An arginine on a helix of ArsC, a bacterial arsenate reductase, lay between the heavy chain (HC) and light chain (LC) of the starting antibody Fv and touched both. All structures and outcomes here were computed, and none was measured.

Target: MLVICTHNAARSQMAEALLRWMAGETFEVYSAGTEPKAVHPLTIRVLEEMGIPTEGLRSKGVDEFLGQSFDFVITVCDQAKERCPVFPGGEQIHWSFPDPSAVQGSEEEQLEFFRRVRDMIAQRLRLWLSVTLREQRRGSVP

Starting Fv: VH: EVQLQQSGPELVKPGASVKISCKASGYFLTGGDMNWMKQSPEKSLEWIGEIDEELDLITDNQKFKAKATLTVDKSSSTAYMQLKSLTSEDSAVYYCARGLLRYWGQGTSVTVSS VL: DIVLTQSPASLAVSLGQRATISCRASESVKRYNYSFMQWYQQKPGQPPKVLIYAISVLESGVPARFSGSGSGTDFSLNIHPVEEDDIAMYFCQQEYGLITTFGGGTKLEIK

The two are predicted to dock like this:
Amino acid sequence: MLVICTHNAARSQMAEALLRWMAGETFEVYSAGTEPKAVHPLTIRVLEEMGIPTEGLRSKGVDEFLGQSFDFVITVCDQAKERCPVFPGGEQIHWSFPDPSAVQGSEEEQLEFFRRVRDMIAQRLRLWLSVTLREQRRGSVP
Amino acid sequence: EVQLQQSGPELVKPGASVKISCKASGYFLTGGDMNWMKQSPEKSLEWIGEIDEELDLITDNQKFKAKATLTVDKSSSTAYMQLKSLTSEDSAVYYCARGLLRYWGQGTSVTVSS
Amino acid sequence: DIVLTQSPASLAVSLGQRATISCRASESVKRYNYSFMQWYQQKPGQPPKVLIYAISVLESGVPARFSGSGSGTDFSLNIHPVEEDDIAMYFCQQEYGLITTFGGGTKLEIK
């Protein structure tokens, strides 16, 4: 699976880490950005608060994945939806999440915003994974 | 802050139907999920079902499948639950909740009197 | 559906002491490294308020004296030290396979 946002610094990194933690034995999970930037330090912090592994998280451009086939391509912001390249063979999904880095304020206020977006993504993934794994076969009929 | 405002209390006769509304508003209003719960006096919470407009999905508790119908008006961010063929066993407080049960409405009391 | 059995149904604890509430699932709620287990507090006339999600993760603004633990089928909520504001009903909840069920509730009182 490939999760795409603009910068690959927050939302798509949260989605990659959460998906790998929840369903990593079922899916190979990657993330990328249309305009990649460094992984935001608060992205790492809020994942570690939940005990989610963050080793190997890095910001990547969508160009690294061109020509590859994915079962699912998920865009997580509206700008990425418009600029996402076409990937062959898979289902394309769009979910809109707030940009956690758009909030100005104290470190505590920014951290709280990152926590809320992390939790929105986690809740969406819980529901989607339950439906998708229930309806889809992973090599054998459940 | 997400806020859920439910419609007001209902006092109805057996055999009637009611339609409860739940309007979502506020900051961080994302996703399309809405869950419904029943809480009778001195009883545990019971989950009725979930509707998710982004996943185009309704998941319900088999116990309530014939009793409750879930709908959403996307343009107004308002979810509805219709309860039909009411009996005294349907007298309860009904809650809507969003964000996988993180944000709850204030509750709607339904009283079915003979 | 997965049945959640809470114990005790009622609990009286002295201020400053530890309260432990148990929740047992009729079958495992674990999926990969993740278990769908939450804890709620409900005060009279109010909707439930989430305390803990994913077994042990505190909701923002919840005091550190609340903690959750467990795995597979056996889960617990701990409150230490118990304060007067903790008088409430407590529920466990799971959502494995998109089917949500709640425990029967535990009433916490101060003795």
């Amino acid at each position: 699976m490939l999760v795409i946002c603009t910068h690959n610094a927050a939302r798509s990194q949260m989605a990659e880490a959460l998906l790998r933690w929840m369903a990593g034995e079922t899916f190979e999970v990657y993330s990328a950005g249309t305009e990649p930037k460094a992984v935001h330090p608060l992205t790492i912090r809020v994942l570690e608060e939940m005990g989610i592994p963050t080793e190997g998280l890095r910001s990547k451009g969508v160009d690294e994945f061109l020509g590859q086939s994915f079962d699912f391509v998920i865009t997580v912001c509206d700008q990425a939806k418009e600029r996402c390249p076409v990937f062959p063979g898979g289902e394309q999904i769009h979910w809109s999440f707030p940009d956690p880095s758009a909030v100005q304020g104290s470190e505590e206020e920014q951290l709280e915003f990152f926590r809320r977006v992390r939790d929105m993504i986690a809740q969406r993934l819980r529901l989607w994974l339950s439906v998708t794994l229930r309806e889809q076969r992973r090599g054998s009929v459940p | 802050e997400v806020q859920l405002q439910q419609s007001g209390p209902e006092l109805v006769k057996p055999g009637a139907s009611v339609k409860i509304s739940c309007k979502a508003s506020g900051y961080f209003l994302t996703g399309g999920d809405m869950n419904w719960m029943k809480q009778s006096p001195e009883k545990s919470l019971e989950w009725i079902g979930e509707i998710d407009e982004e996943l185009d999905l309704i998941t319900d508790n088999q116990k309530f499948k014939a009793k409750a119908t879930l709908t959403v008006d996307k343009s107004s961010s308002t979810a509805y639950m219709q309860l039909k063929s009411l009996t005294s066993e349907d007298s309860a407080v009904y809650y809507c909740a969003r964000g996988l049960l993180r944000y709850w409405g204030q509750g709607t009391s339904v009283t079915v009197s003979s | 559906d997965i049945v959640l059995t809470q114990s005790p149904a009622s609990l009286a604890v002295s201020l400053g002491q530890r309260a432990t509430i148990s929740c047992r699932a009729s079958e495992s709620v674990k999926r990969y490294n993740y278990s769908f287990m939450q804890w709620y507090q409900q005060k009279p006339g109010q909707p439930p308020k989430v305390l803990i999600y994913a077994i042990s993760v505190l909701e923002s603004g919840v005091p550190a004296r609340f903690s959750g633990s467990g795995s597979g089928t056996d889960f617990s909520l701990n409150i230490h030290p118990v304060e007067e504001d903790d008088i409430a009903m407590y529920f466990c909840q799971q959502e494995y396979g998109l089917i949500t069920t709640f425990g029967g509730g535990t009433k916490l009182e101060i003795k």

Numbering is sequential along each chain, and residues without an HC or LC label belong to the target. That arginine was R126. The starting Fv was the first baseline, and a candidate replaced the baseline only by improving on it.

The first candidate combined HC F28H with LC R31E, Y32K and Y34H. HC F28 had rested against F113, R116 and M120. In CDR-L1, LC R31 had touched S130, LC Y32 had covered M22, A23, E25 and L133, and LC Y34 had met W21 and M22. Following these substitutions, the target was predicted to be bound far worse. No reliable complex emerged, so blame could not be assigned.

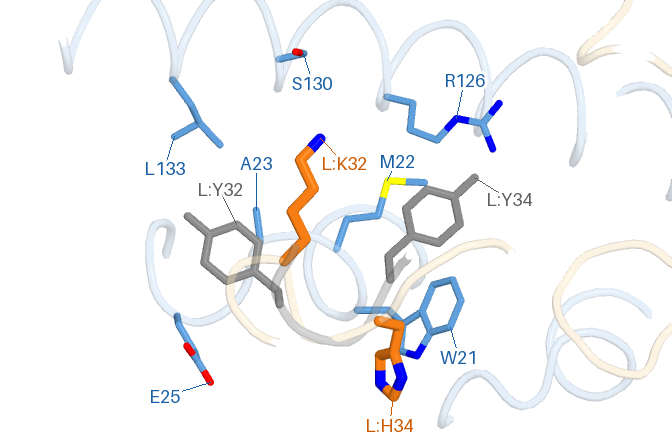
LC Y32K and Y34H near W21, M22 and L133, with old side chains gray, new ones orange and target residues blue. Dashes in these pictures mark polar contacts in a single prediction; some don't hold up in repeat predictions, and the text doesn't count them.

Next came HC L57E and L100K with LC Y32F and F36L. HC L57 had touched V131, HC L100 had met Q123 and R126, LC Y32 had covered the M22 patch, and LC F36 had leaned on R126. According to the prediction, the set made the binder far worse at holding the target. Its placement was uncertain, but charges in place of interface leucines were plausible liabilities.

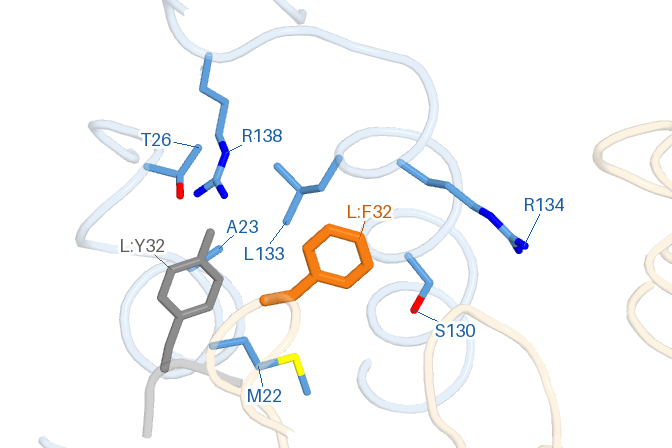
LC Y32F, overlaid on the earlier pose, near M22, A23 and L133.

HC F28A and L55T were tried with LC R31K and N33D. The old residues had touched, respectively, the F113 patch, L127 and W128, S130, and W21. The predicted call was much reduced binding. The model could not settle on a complex, perhaps because the smaller HC side chains surrendered hydrophobic surface.

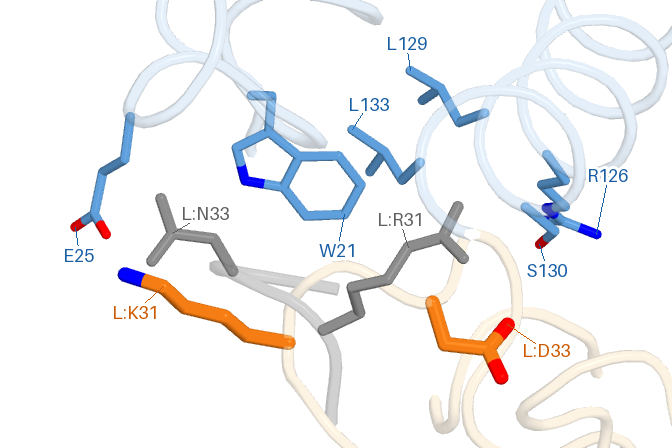
LC R31K and N33D, overlaid on the earlier pose, near W21, E25 and S130.

Another candidate joined HC Y27L to LC Y32W, S60A and L98F. HC Y27 had grazed F113 and R116, LC Y32 had covered the M22 patch, LC S60 had hydrogen-bonded to E112, and LC L98 had met L127 and S130. Placed in the baseline, these shifted predicted binding unfavorably. HC L27 engaged F113 and LC F98 reached R126, L129 and S130, but LC W32 kept only M22 and L133, and LC A60 could not hydrogen-bond. No single cause stood out.

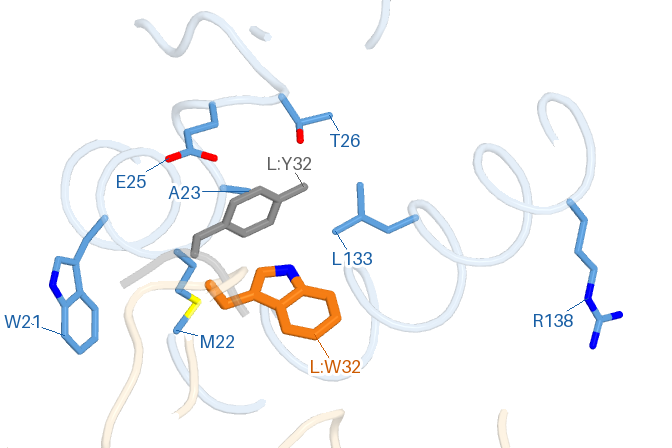
LC Y32W near M22, A23, E25 and L133.

HC R102Y changed a CDR-H3 residue that had formed a salt bridge with D119. Predicted affinity went down sharply. No dependable pose remained, which suggested that this aspartate needed a positive partner.

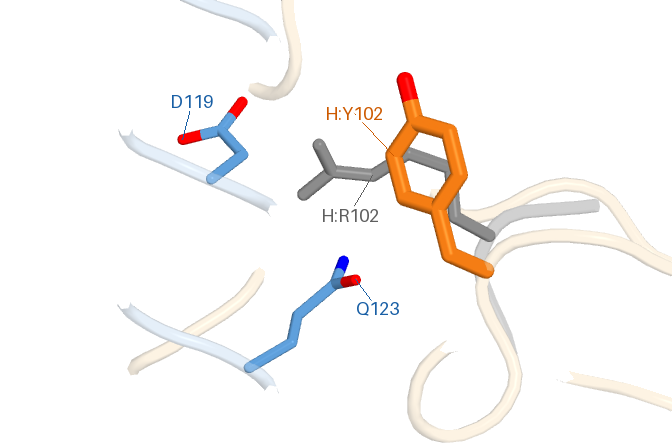
HC R102Y beside D119 and Q123.

HC G99P, in the same loop, replaced a glycine that had only brushed Q123. The predicted strength of binding grew greatly, and this became the baseline. The proline sat against D119 and the pose shifted, bringing HC V2 to R116, HC D52 against R124 and HC L55 to W95, while LC S60 lost its bond to E112. Proline restricts the backbone, so it may have braced the loop as well as adding contact.

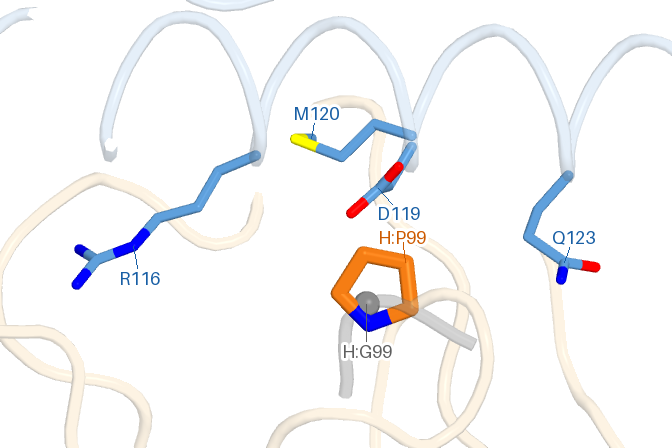
HC G99P near D119, M120 and Q123, with the old binder overlaid on the new pose.

LC G97L altered a CDR-L3 glycine whose backbone had hydrogen-bonded to R126. Following it, the target was expected to be bound far worse. The leucine merely skimmed S130, the backbone bond vanished, and HC R102 lost a salt bridge to E112. A side chain here probably hindered the loop's close approach.

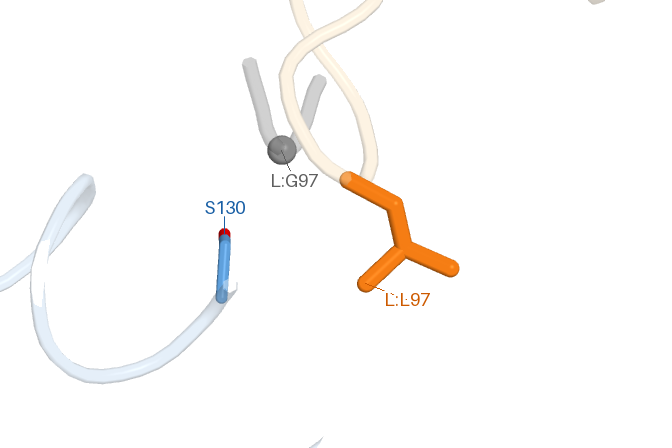
LC G97L beside S130.

LC R31L removed a positive charge that had sat near R137. According to the prediction, the binder was about as good at holding the target, and the baseline stayed. The leucine made only glancing contact with M22 and S130, so relieving the repulsion apparently mattered little.

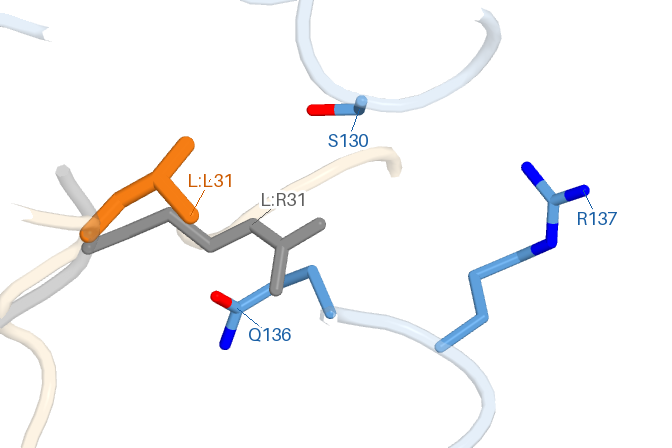
LC R31L near S130, Q136 and R137.

HC Y27L, G32N and P99A came with LC Y53G. HC Y27 had rested on F113, HC G32 had grazed M120 and R124, HC P99 had met D119, and LC Y53 had lain against R118 and hydrogen-bonded to it. The predicted call was greatly reduced binding. The pose moved, and only HC N32 among the new residues still touched the target, faintly, at R124. Losing the proline probably contributed, though it was not isolated.

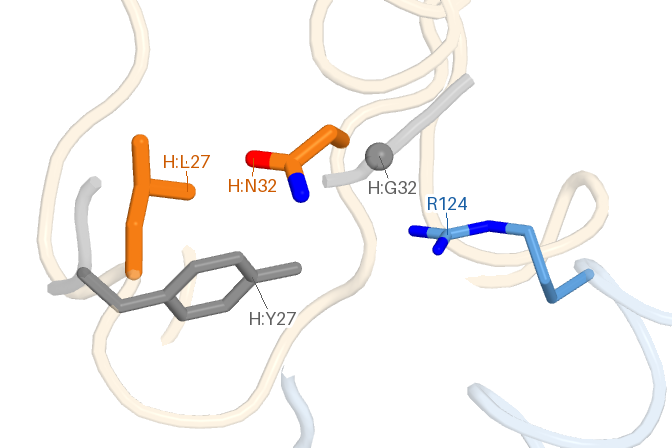
HC Y27L and G32N with R124, the old binder overlaid on the new pose.

LC T100I changed a residue with no lasting target contact. Placed in the baseline, it shifted computed binding unfavorably. The isoleucine just reached R126, and the contacts did not explain the loss.

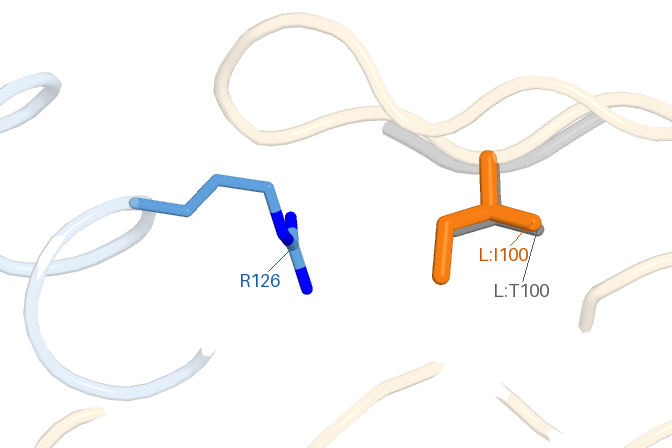
LC T100I beside R126.

LC Y32S, Y53F, G97I and L98K followed. LC Y32 had touched M22, L129 and L133 and bonded to the L129 backbone. LC Y53 had bonded to R118, LC G97 had bonded to R126, and LC L98 had covered L127, S130 and V131. Predicted affinity fell steeply. LC S32 bonded to the M22 backbone, LC F53 met M50 instead of R118, LC K98 kept only S130, and LC I97 lost contact. That last change echoed LC G97L and was a likely contributor.

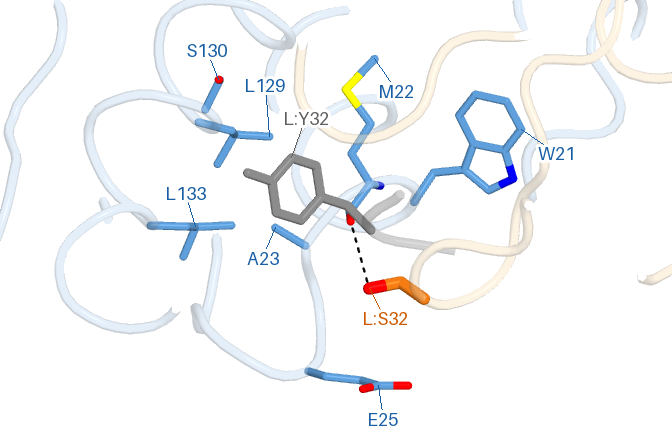
LC Y32S near M22, L129 and L133.

HC D33G and D52R were paired with LC Y32K and F36S. HC D33 had brushed Q123, HC D52 had touched L127 and formed a salt bridge with R124, LC Y32 had spanned M22, L129 and L133, and LC F36 had met M22 and R126. The predicted strength of binding shrank greatly. No credible complex formed, and an arginine facing R124 was one suspect.

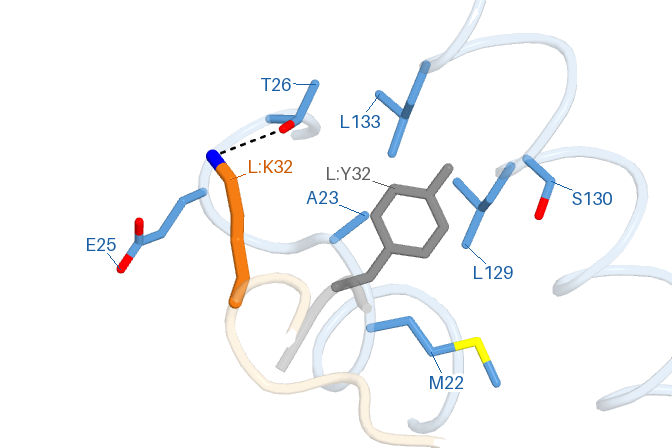
LC Y32K near M22, L129 and L133.

HC L100R replaced a leucine lying against D119 and Q123. Following it, the target was predicted to be bound far worse. The model gave no trustworthy arrangement. Despite the nearby D119, a long cation may have been crowded or repelled by R126, consistent with the earlier candidate carrying lysine here.

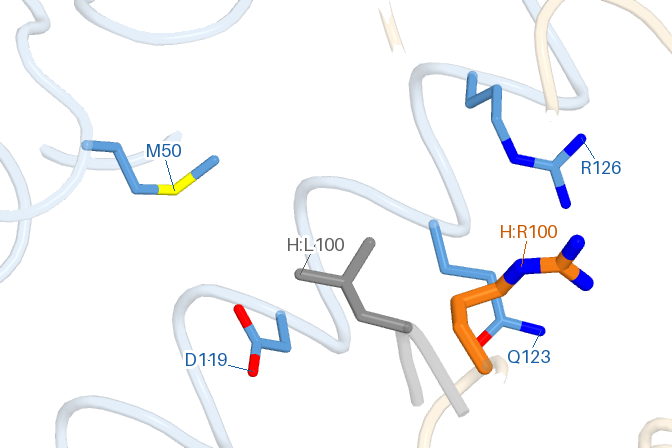
HC L100R near M50, D119, Q123 and R126.

LC R31L, Y32G, N33K and Y34S rewrote part of CDR-L1. LC R31 had been near R137, LC Y32 had spanned M22, L129 and L133, and LC N33 and Y34 had met W21 and M22, the former only lightly. According to the prediction, the set made the binder better at holding the target, and it became the baseline. LC G32 and K33 formed backbone-to-backbone hydrogen bonds with M22 and W21, respectively. LC L31 rested on M22, and LC K33, S34 and F36 on W21. Shedding the tyrosines may have let the backbones approach. LC R31L alone had been neutral, so the gain probably needed some of the others.

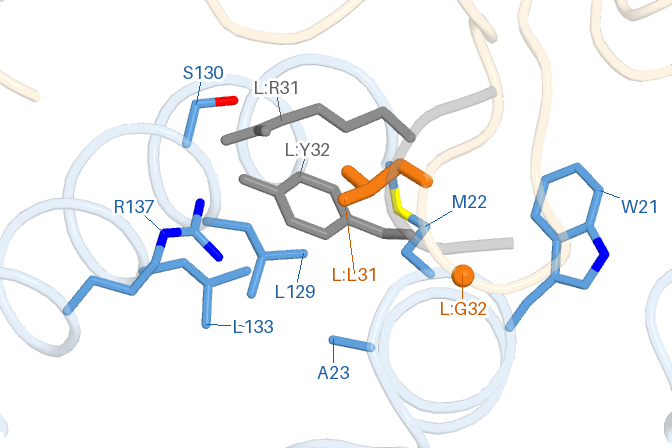
LC Y32G and R31L near W21, M22, L133 and R137.

HC T30I was combined with LC S34N, Y53F and I99T. HC T30 had grazed M120, LC S34 had touched W21, LC Y53 had bonded to R118, and LC I99 had made no stable contact. The predicted call was reduced binding. HC I30 reached S96, LC N34 kept W21 and LC T99 stayed clear, but LC F53, lacking the hydroxyl, again traded R118 for M50. The LC G32 bond to M22 and the HC R102 bridge to E112 also disappeared, and any of these losses could have mattered.

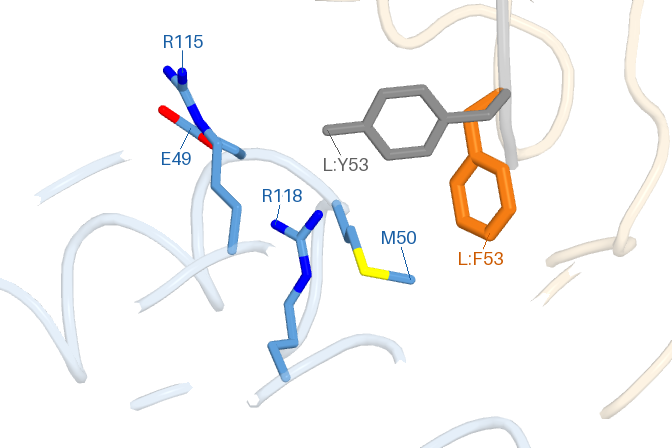
LC Y53F near E49, M50, R115 and R118.

The best design carried HC G99P with LC R31L, Y32G, N33K and Y34S. Its modelled interface was confident, and it was predicted to bind far better than the starting Fv.

Final Fv: VH: EVQLQQSGPELVKPGASVKISCKASGYFLTGGDMNWMKQSPEKSLEWIGEIDEELDLITDNQKFKAKATLTVDKSSSTAYMQLKSLTSEDSAVYYCARPLLRYWGQGTSVTVSS VL: DIVLTQSPASLAVSLGQRATISCRASESVKLGKSSFMQWYQQKPGQPPKVLIYAISVLESGVPARFSGSGSGTDFSLNIHPVEEDDIAMYFCQQEYGLITTFGGGTKLEIK

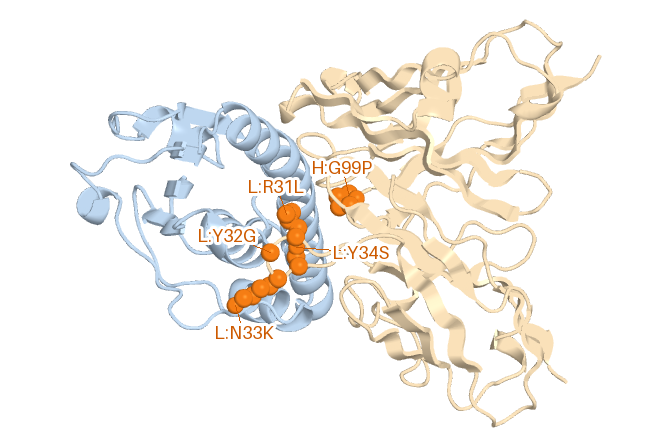
The final complex, with the target pale blue, the binder pale orange and side chains differing from the start as orange spheres.

The predictions favored a close fit to the helical face around D119 and R126. The clearest evidence, from single substitutions, supported proline at HC 99, leucine over arginine at HC 100, arginine over tyrosine at HC 102 opposite D119, glycine at LC 97 against R126, and threonine over isoleucine at LC 100. At W21 and M22, the predictions preferred a CDR-L1 that paired backbone to backbone, with small residues at LC 32 and 34, though only as part of a set.

The remaining preferences rested on modelled contacts and grouped substitutions. Acidic side chains met the arginines, HC D52 and E54 at R124 and HC E50 and LC E95 at R126. HC L55, HC L57 and LC L98 covered the hydrophobic L127, W128 and V131 patch, HC Y27 and F28 lay over F113 and M120, and LC Y53 offered its hydroxyl to R118. The predictions argued against placing cations opposite R124 or R126, charging or shrinking those leucines, removing the partner of D119, or adding bulk at LC 97.